An arginine stood at the edge of a hydrophobic patch on the target, conjugative transfer protein MobI(A/C) from Celeribacter, offering both a charge to pair with and a long stem to lean on. A 94-residue helical minibinder covered this site. The structures and binding changes described here were computational predictions, not observations.

Target sequence: MSEHETRKKYITFEDLAYGYEDYLKRNFIHIESVLIEHAETLHGQAIDHLSIYRSRDLPAVNLGIVLRIRNDTLGPRIDWVRFKGKSRVRDGLRFTPTEPIKARGKYQYNSNIFQKFPDDIRVPLIKIEQQLAVIRFRTARLAALRDLCRQKSTYLPKE

Starting binder: MFEELREFVEEYRDELTEEKKAIALAMLLVGLLNAFIKGDEDFEEQAEFVAEQAKELGNEEAVKIVEELVEAFKENPDDIVFEEFRKFAESIKD

In silico complex, binder last:
């Protein structure tokens, strides 16, 4: 017969015991890294658009974006924020305290947070937020799968 | 790999212990999420198979996860946004 049977029935009962640990670990790591890298790219693009607006001599629009990646949570956390108070220096780094904006839904922000920008800033920021919403949804699904696998200890090794 | 695991489960269904079926289900679920993120053209067919395995084991939580993924796949927020994510994911693969 043909080449399509060269690896016929290569998965064995023993492969289920060894294969699932490596398969799950690699796929969780890979999917999470894709989500993080995409979020980092979009965060940088949003910062660039905000910086372009701030370089204009126009009234300030109180909007920022923060990306957090923590060891104790899965995937990226991306929040649109309002600045609260003046910038400060801590540990050699300049920062401005922020106050989170409440999202309209579970995964997305209302586009009216961008309404004070001219269209050449506002439209790209809306497109960026649409993509961030997808990342938030996919991150939530990945976390739900991880939690399901942990609750059924026979699916994933502890650690 | 998803297809090889699917074929194995289908062929040896009556010989797999309940524990082995649960392990296979976990592997299929992660594979399905990967297909969802990539926008795989076979996603819906894969989802049907995974849901069938979850139902056989009485794993209602897994069935719910699959159903949520299928609903989200059909209601993609934007074909362009989904396509851009898929292209980005492929550009950083090893």
């Amino acid at each position: 017969m043909s080449e399509h049977e060269t690896r016929k029935k290569y998965i064995t009962f023993e492969d289920l015991a060894y294969g699932y640990e490596d398969y799950l670990k690699r796929n969780f790591i890979h999917i999470e890294s894709v989500l993080i890298e995409h979020a980092e790219t979009l965060h940088g693009q949003a910062i660039d658009h905000l910086s372009i607006y701030r370089s204009r001599d126009l009234p300030a629009v109180n909007l920022g974006i923060v990306l957090r990646i923590r060891n104790d949570t899965l995937g990226p956390r991306i929040d649109w924020v309002r600045f609260k108070g003046k910038s400060r220096v801590r540990d050699g780094l300049r920062f401005t305290p922020t106050e989170p904006i409440k999202a309209r839904g579970k995964y997305q922000y209302n586009s009216n947070i961008f309404q004070k920008f001219p269209d050449d800033i506002r439209v790209p920021l809306i497109k960026i937020e649409q993509q961030l919403a997808v990342i938030r949804f996919r991150t939530a699904r990945l976390a739900a799968l991880r939690d399901l696998c942990r609750q059924k200890s026979t699916y994933l090794p502890k650690e | 790999m998803f297809e090889e695991l699917r074929e194995f489960v289908e062929e040896y269904r009556d010989e797999l212990t309940e524990e082995k079926k649960a392990i296979a289900l976990a592997m299929l679920l992660v594979g399905l999420l990967n297909a969802f993120i990539k926008g795989d053209e076979d996603f819906e067919e894969q989802a049907e198979f995974v849901a069938e395995q979850a139902k056989e084991l009485g794993n209602e939580e897994a069935v719910k996860i699959v159903e949520e993924l299928v609903e989200a796949f059909k209601e993609n927020p934007d074909d362009i946004v989904f396509e851009e994510f898929r292209k980005f994911a492929e550009s950083i693969k090893d």

Each mutant was built from, and compared with, the parent sequence, meaning the best design up to that point. All replacements were in the binder.

## Mutant 1: V30→W + G31→F + L69→D

Binder V30 lay among target Y23, L24, N27 and F28, the G31 backbone hydrogen-bonded to target Y23, and L69 leaned on target R141. Carrying these replacements, the binder was predicted to interact more weakly than the parent sequence. No reliable placement emerged. Two bulky rings may have crowded a close-fitting stretch, though the aspartate could also have contributed.

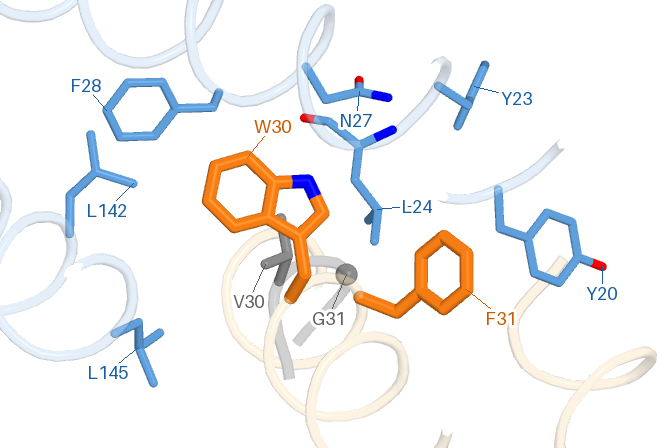
V30→W + G31→F near target Y23, L24, N27 and F28, with old side chains gray, new ones orange and target residues blue. In every panel, a dashed line is a polar contact in that particular model; only those that persist from model to model count as bonds in the text.

## Mutant 2: F8→Y + V81→S + F88→E

Binder F8 touched target I11, T12, F13 and L16, V81 grazed target Q131 and V134, and F88 met target E37, H38 and T41. The model said binding stayed about the same. The binder shifted, Y8 kept only target I11, and S81 and E88 made no lasting contact. New packing between binder I23 and target F13 may have partly compensated. The parent sequence stayed.

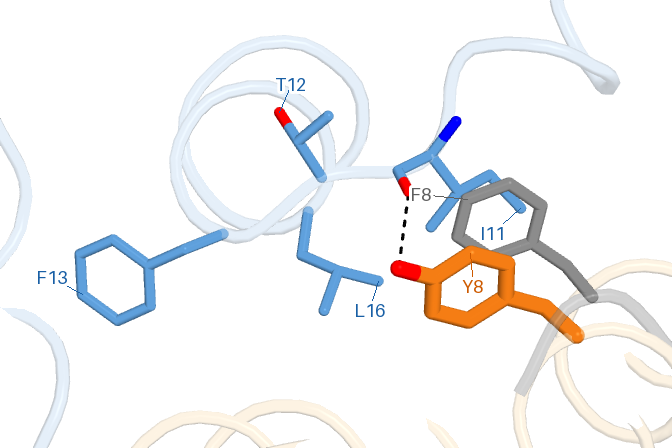
F8→Y beside target I11, T12, F13 and L16.

## Mutant 3: E11→Q + E61→W + I92→F

Binder E11 had no regular partner, E61 brushed target L148 and Q151, and I92 rested on target V34 and E37. Judged against the parent sequence, this mutant's predicted hold was looser. Its position was uncertain, so crowding by either new ring remained a guess.

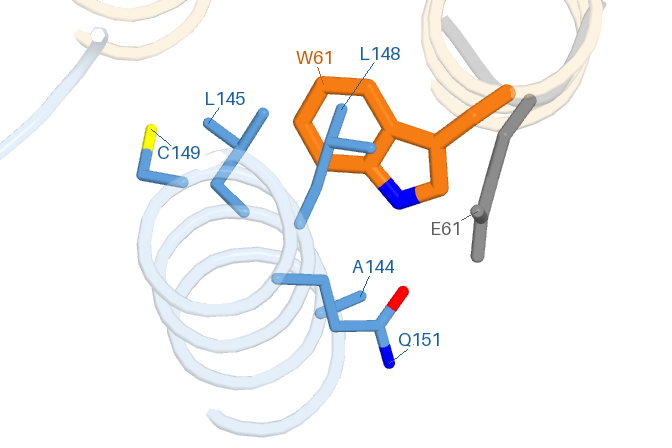
E61→W laid onto the parent's pose, near target A144, L148 and Q151.

## Mutant 4: L16→I + E61→L

The binder's loop residue L16 contacted target F13, while E61 skimmed target L148 and Q151. In the model, the pair appeared to impair binding. No dependable complex resulted. Isoleucine branches close to the backbone and might have strained the loop, or the glutamate may have mattered more than its light contacts suggested.

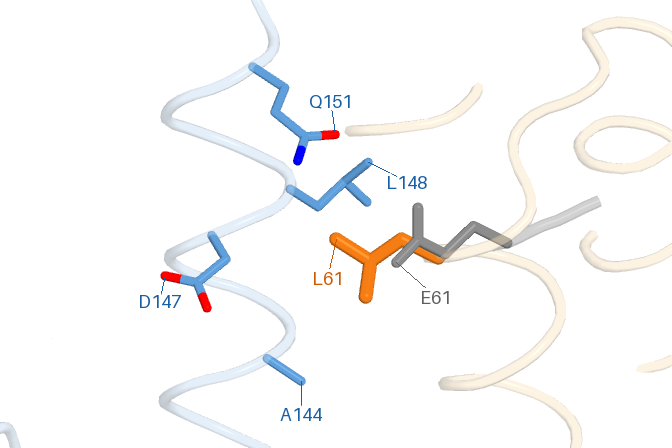
E61→L near target A144, D147, L148 and Q151.

## Mutant 5: I23→F + E61→M + F88→Y

Binder I23 sat against target L16 and Y20, E61 just reached target L148 and Q151, and F88 covered target E37, H38 and T41. This mutant's computed binding was weaker than that of the parent sequence, and its contacts were unresolved. Every hydrophobic replacement of E61 had accompanied a loss, although none was tested alone.

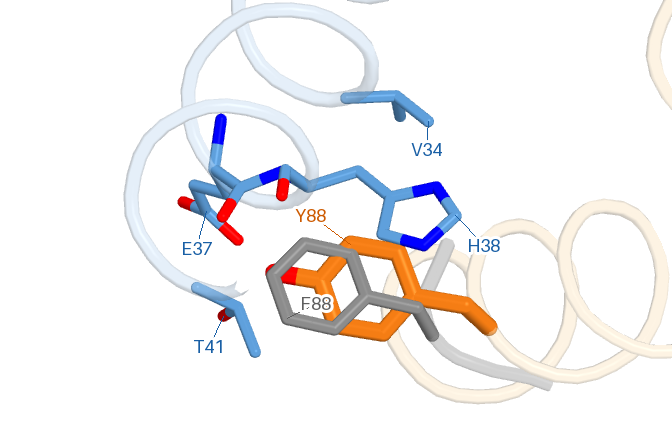
F88→Y beside target V34, E37, H38 and T41.

## Mutant 6: E11→Q + I37→V

Binder E11 lacked a lasting contact, and I37 lay against target I31 and R138. With both replacements, the binder formed a predicted interaction that roughly matched that of the parent sequence. V37 kept both partners and added a backbone hydrogen bond to target R138, suggesting that a smaller branched residue sufficed. Neither replacement was kept.

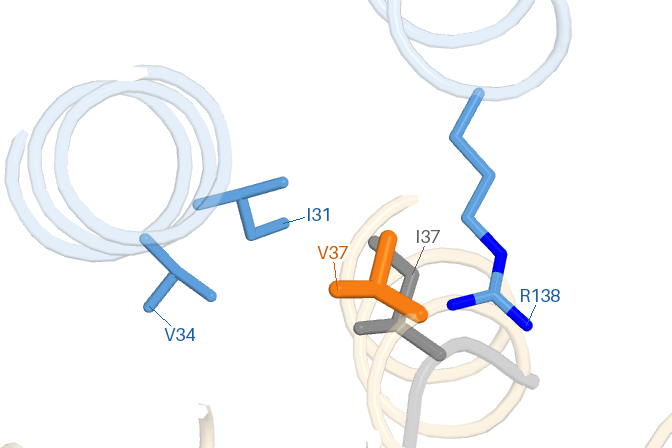
I37→V beside target I31, V34 and R138.

## Mutant 7: L16→P + I37→F

Binder L16 touched target F13, and I37 met target I31 and R138. According to the model, the pair weakened the interface. The binder could not be placed with confidence. Proline may have distorted the loop, or phenylalanine may have overfilled a space that accepted isoleucine and valine.

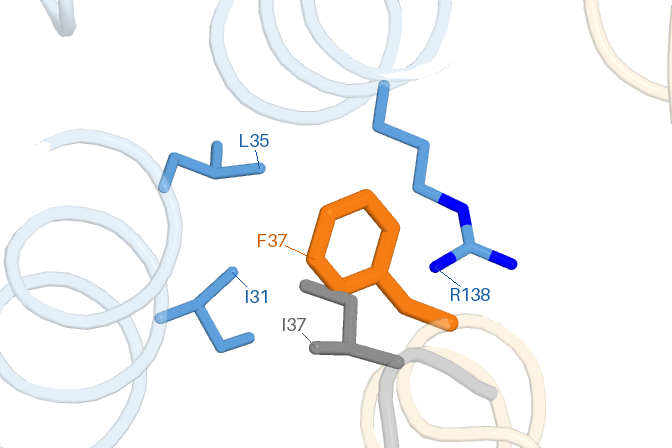
I37→F near target I31, L35 and R138.

## Mutant 8: L5→M + E11→W + E68→K

Binder L5 grazed target I11 and L16, E11 had no stable partner, and E68 formed a salt bridge with target R141. Compared with the parent sequence, the modelled grip was looser, and the arrangement was uncertain. Facing an arginine with another positive charge was a plausible cause, though not an isolated one.

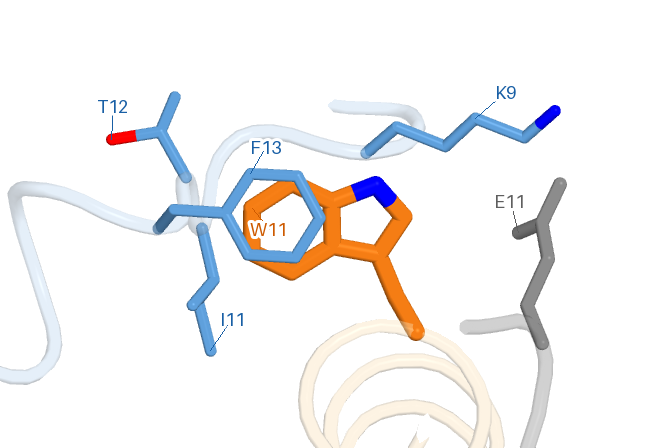
E11→W laid onto the parent's pose, near target K9, I11, T12 and F13.

## Mutant 9: E15→M + P77→V

Binder E15 brushed target F13, and the loop residue P77 had no persistent contact. The pair appeared to have little effect on predicted binding. M15 still only brushed that ring and V77 found no partner, as might be expected of peripheral positions. The starting design remained the parent sequence.

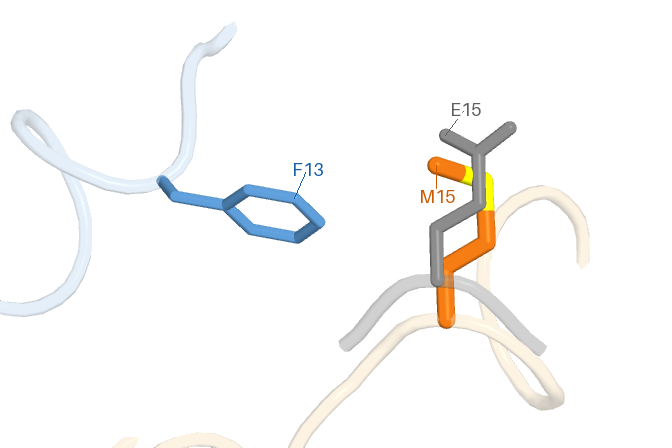
E15→M beside target F13.

## Mutant 10: G31→Q + I92→V

Binder G31 offered target Y23 only a backbone hydrogen bond, and I92 touched target V34 and E37. Here computed binding was stronger than that of the parent sequence, and both replacements were carried forward.

Q31 lay against target Y23 and hydrogen-bonded to both it and target N27. V92 retained target E37, and binder V30 gained target L145. Glutamine probably suited these polar partners as the earlier phenylalanine could not, although valine's share was unknown.

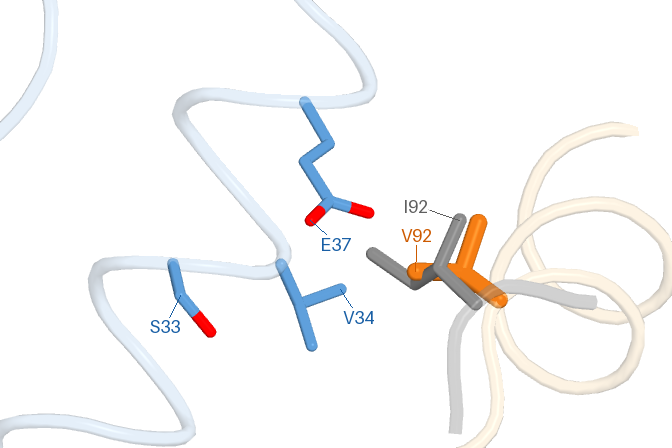
I92→V near target S33, V34 and E37.

## Mutant 11: Y12→H + I23→N + N34→A

Binder Y12 rested on target F13, I23 on target L16 and Y20, and N34 on target I31. Carrying all three replacements, the binder formed a stronger predicted interaction and became the parent sequence.

H12 kept its partner, while A34 only grazed target I31. N23 stayed against target Y20 and hydrogen-bonded to the backbone of target L16. Backbone groups can satisfy a polar side chain even among hydrophobic residues, which may explain part of the gain.

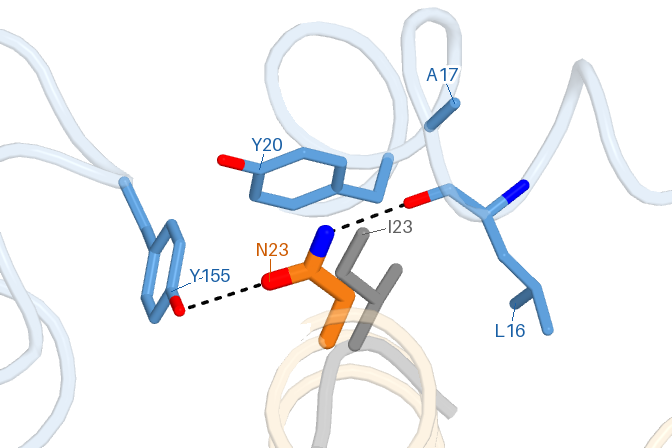
I23→N among target L16, A17, Y20 and Y155.

## Mutant 12: K20→L + A26→M

Binder K20 lay along target F13 and L16, and A26 touched target L24. The model said the pair strengthened the interface, and both were kept.

L20 contacted target L16 and A17, while M26 spanned target L24, L148 and C149. Binder N23 also gained a hydrogen bond to target K152. The benefit likely came from fuller hydrophobic packing, with the long, flexible methionine bridging two target helices.

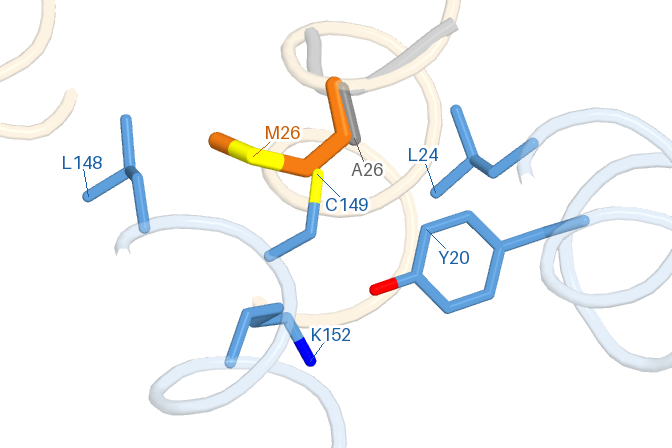
A26→M among target Y20, L24, L148, C149 and K152.

## Mutant 13: F36→Y + A89→L

Binder F36 sat against target F137 and R138, and A89 had no regular contact. Judged against the parent sequence, the predicted hold was firmer, so this mutant took its place. Y36 kept the same partners, L89 just reached target E37, and binder F82 gained contact with target R138. These modest changes did not clearly explain the gain.

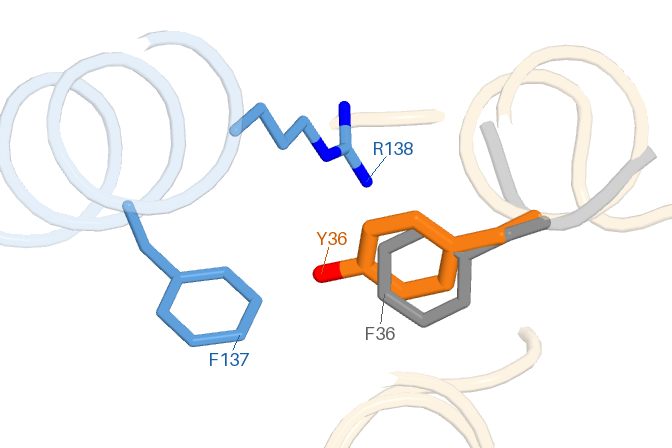
F36→Y beside target F137 and R138.

## Mutant 14: M27→R + A35→L

Binder M27 nestled against target Y20 and Y23, while A35 had no lasting partner. The pair appeared to impair predicted binding severely. Yet R27 kept both tyrosines and added a salt bridge to target D15, and L35 stayed unengaged, so the contacts did not explain the loss. Partly burying a charge, or crowding the binder's own fold with leucine, may have been costly.

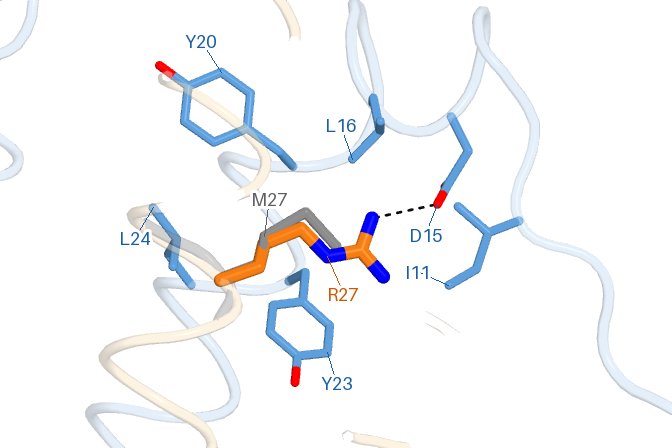
M27→R near target D15, Y20 and Y23.

## Mutant 15: L33→K + F88→L

Binder L33 lay among target I31, R141 and L142, while F88 by now only skimmed target E37 and T41. This mutant's computed binding was far weaker than that of the parent sequence, with no trustworthy placement. Lysine was the likelier cause, since it would bring a positive charge into a hydrophobic spot beside an arginine.

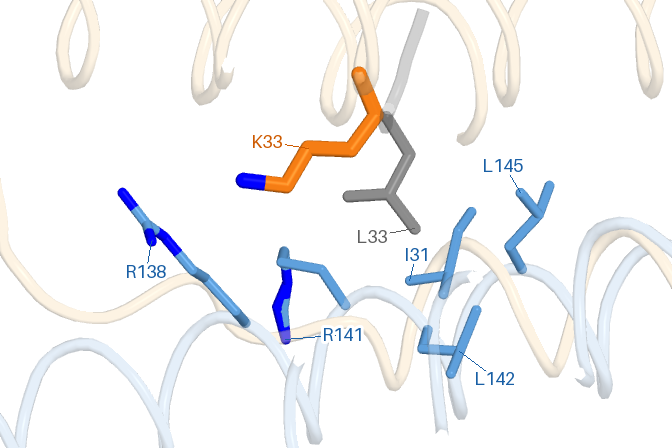
L33→K laid onto the parent's pose, among target I31, R138, R141, L142 and L145.

## Mutant 16: A62→V + L69→V

Binder A62 grazed target L148, and L69 leaned on target R141. With both valines, the binder formed a far weaker predicted interaction than the parent sequence. Both contacts survived, and binder E19 gained a salt bridge to target K152, leaving the drop unexplained. Valine suits helices less well than alanine or leucine and may have unsettled the fourth helix.

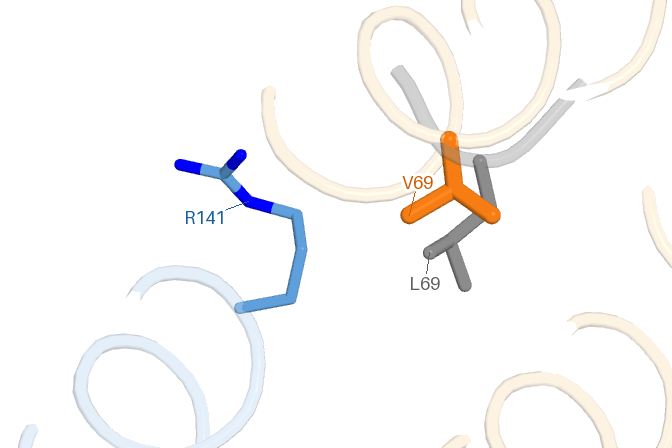
L69→V beside target R141.

## The final design

Mutant 13 was the best overall, with far better predicted binding than the start. It carried Y12→H + K20→L + I23→N + A26→M + G31→Q + N34→A + F36→Y + A89→L + I92→V.

Final binder: MFEELREFVEEHRDELTEELKANALMMLLVQLLAAYIKGDEDFEEQAEFVAEQAKELGNEEAVKIVEELVEAFKENPDDIVFEEFRKFLESVKD

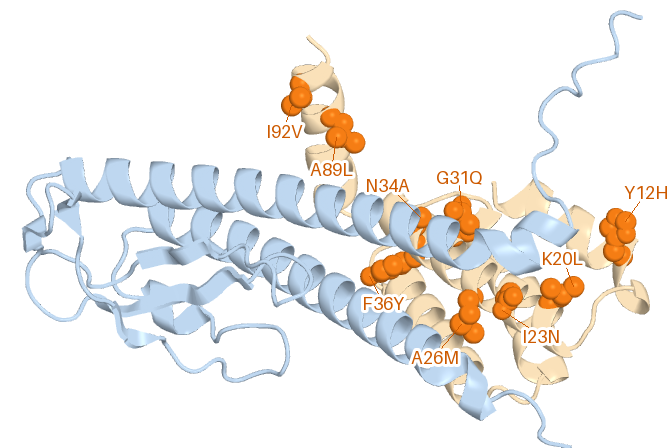
The final complex, with the target pale blue, the binder pale orange and side chains that differ from the start as orange spheres.

## What the target wanted

The predictions favored an interface centred on the binder's second helix, with hydrophobic L20, M26, M27, V30 and L33 covering the target's nonpolar surface. Neutral amides fitted where hydrogen-bond partners lay close: binder N23 at target K152 and the target L16 backbone, and binder Q31 at target Y23 and N27. On the flanks, binder rings at 8 and 12 met target F13, one at 36 met target F137 and R138, and acidic E68 and aliphatic L69 flanked target R141.

The predictions disfavored mutants with positive charges at binder positions 27, 33 or 68, large rings at 23, 30, 31 or 37, hydrophobic residues at 61, or loss of leucine at 16 or 69. Because replacements always came in groups, each of these preferences remained an inference.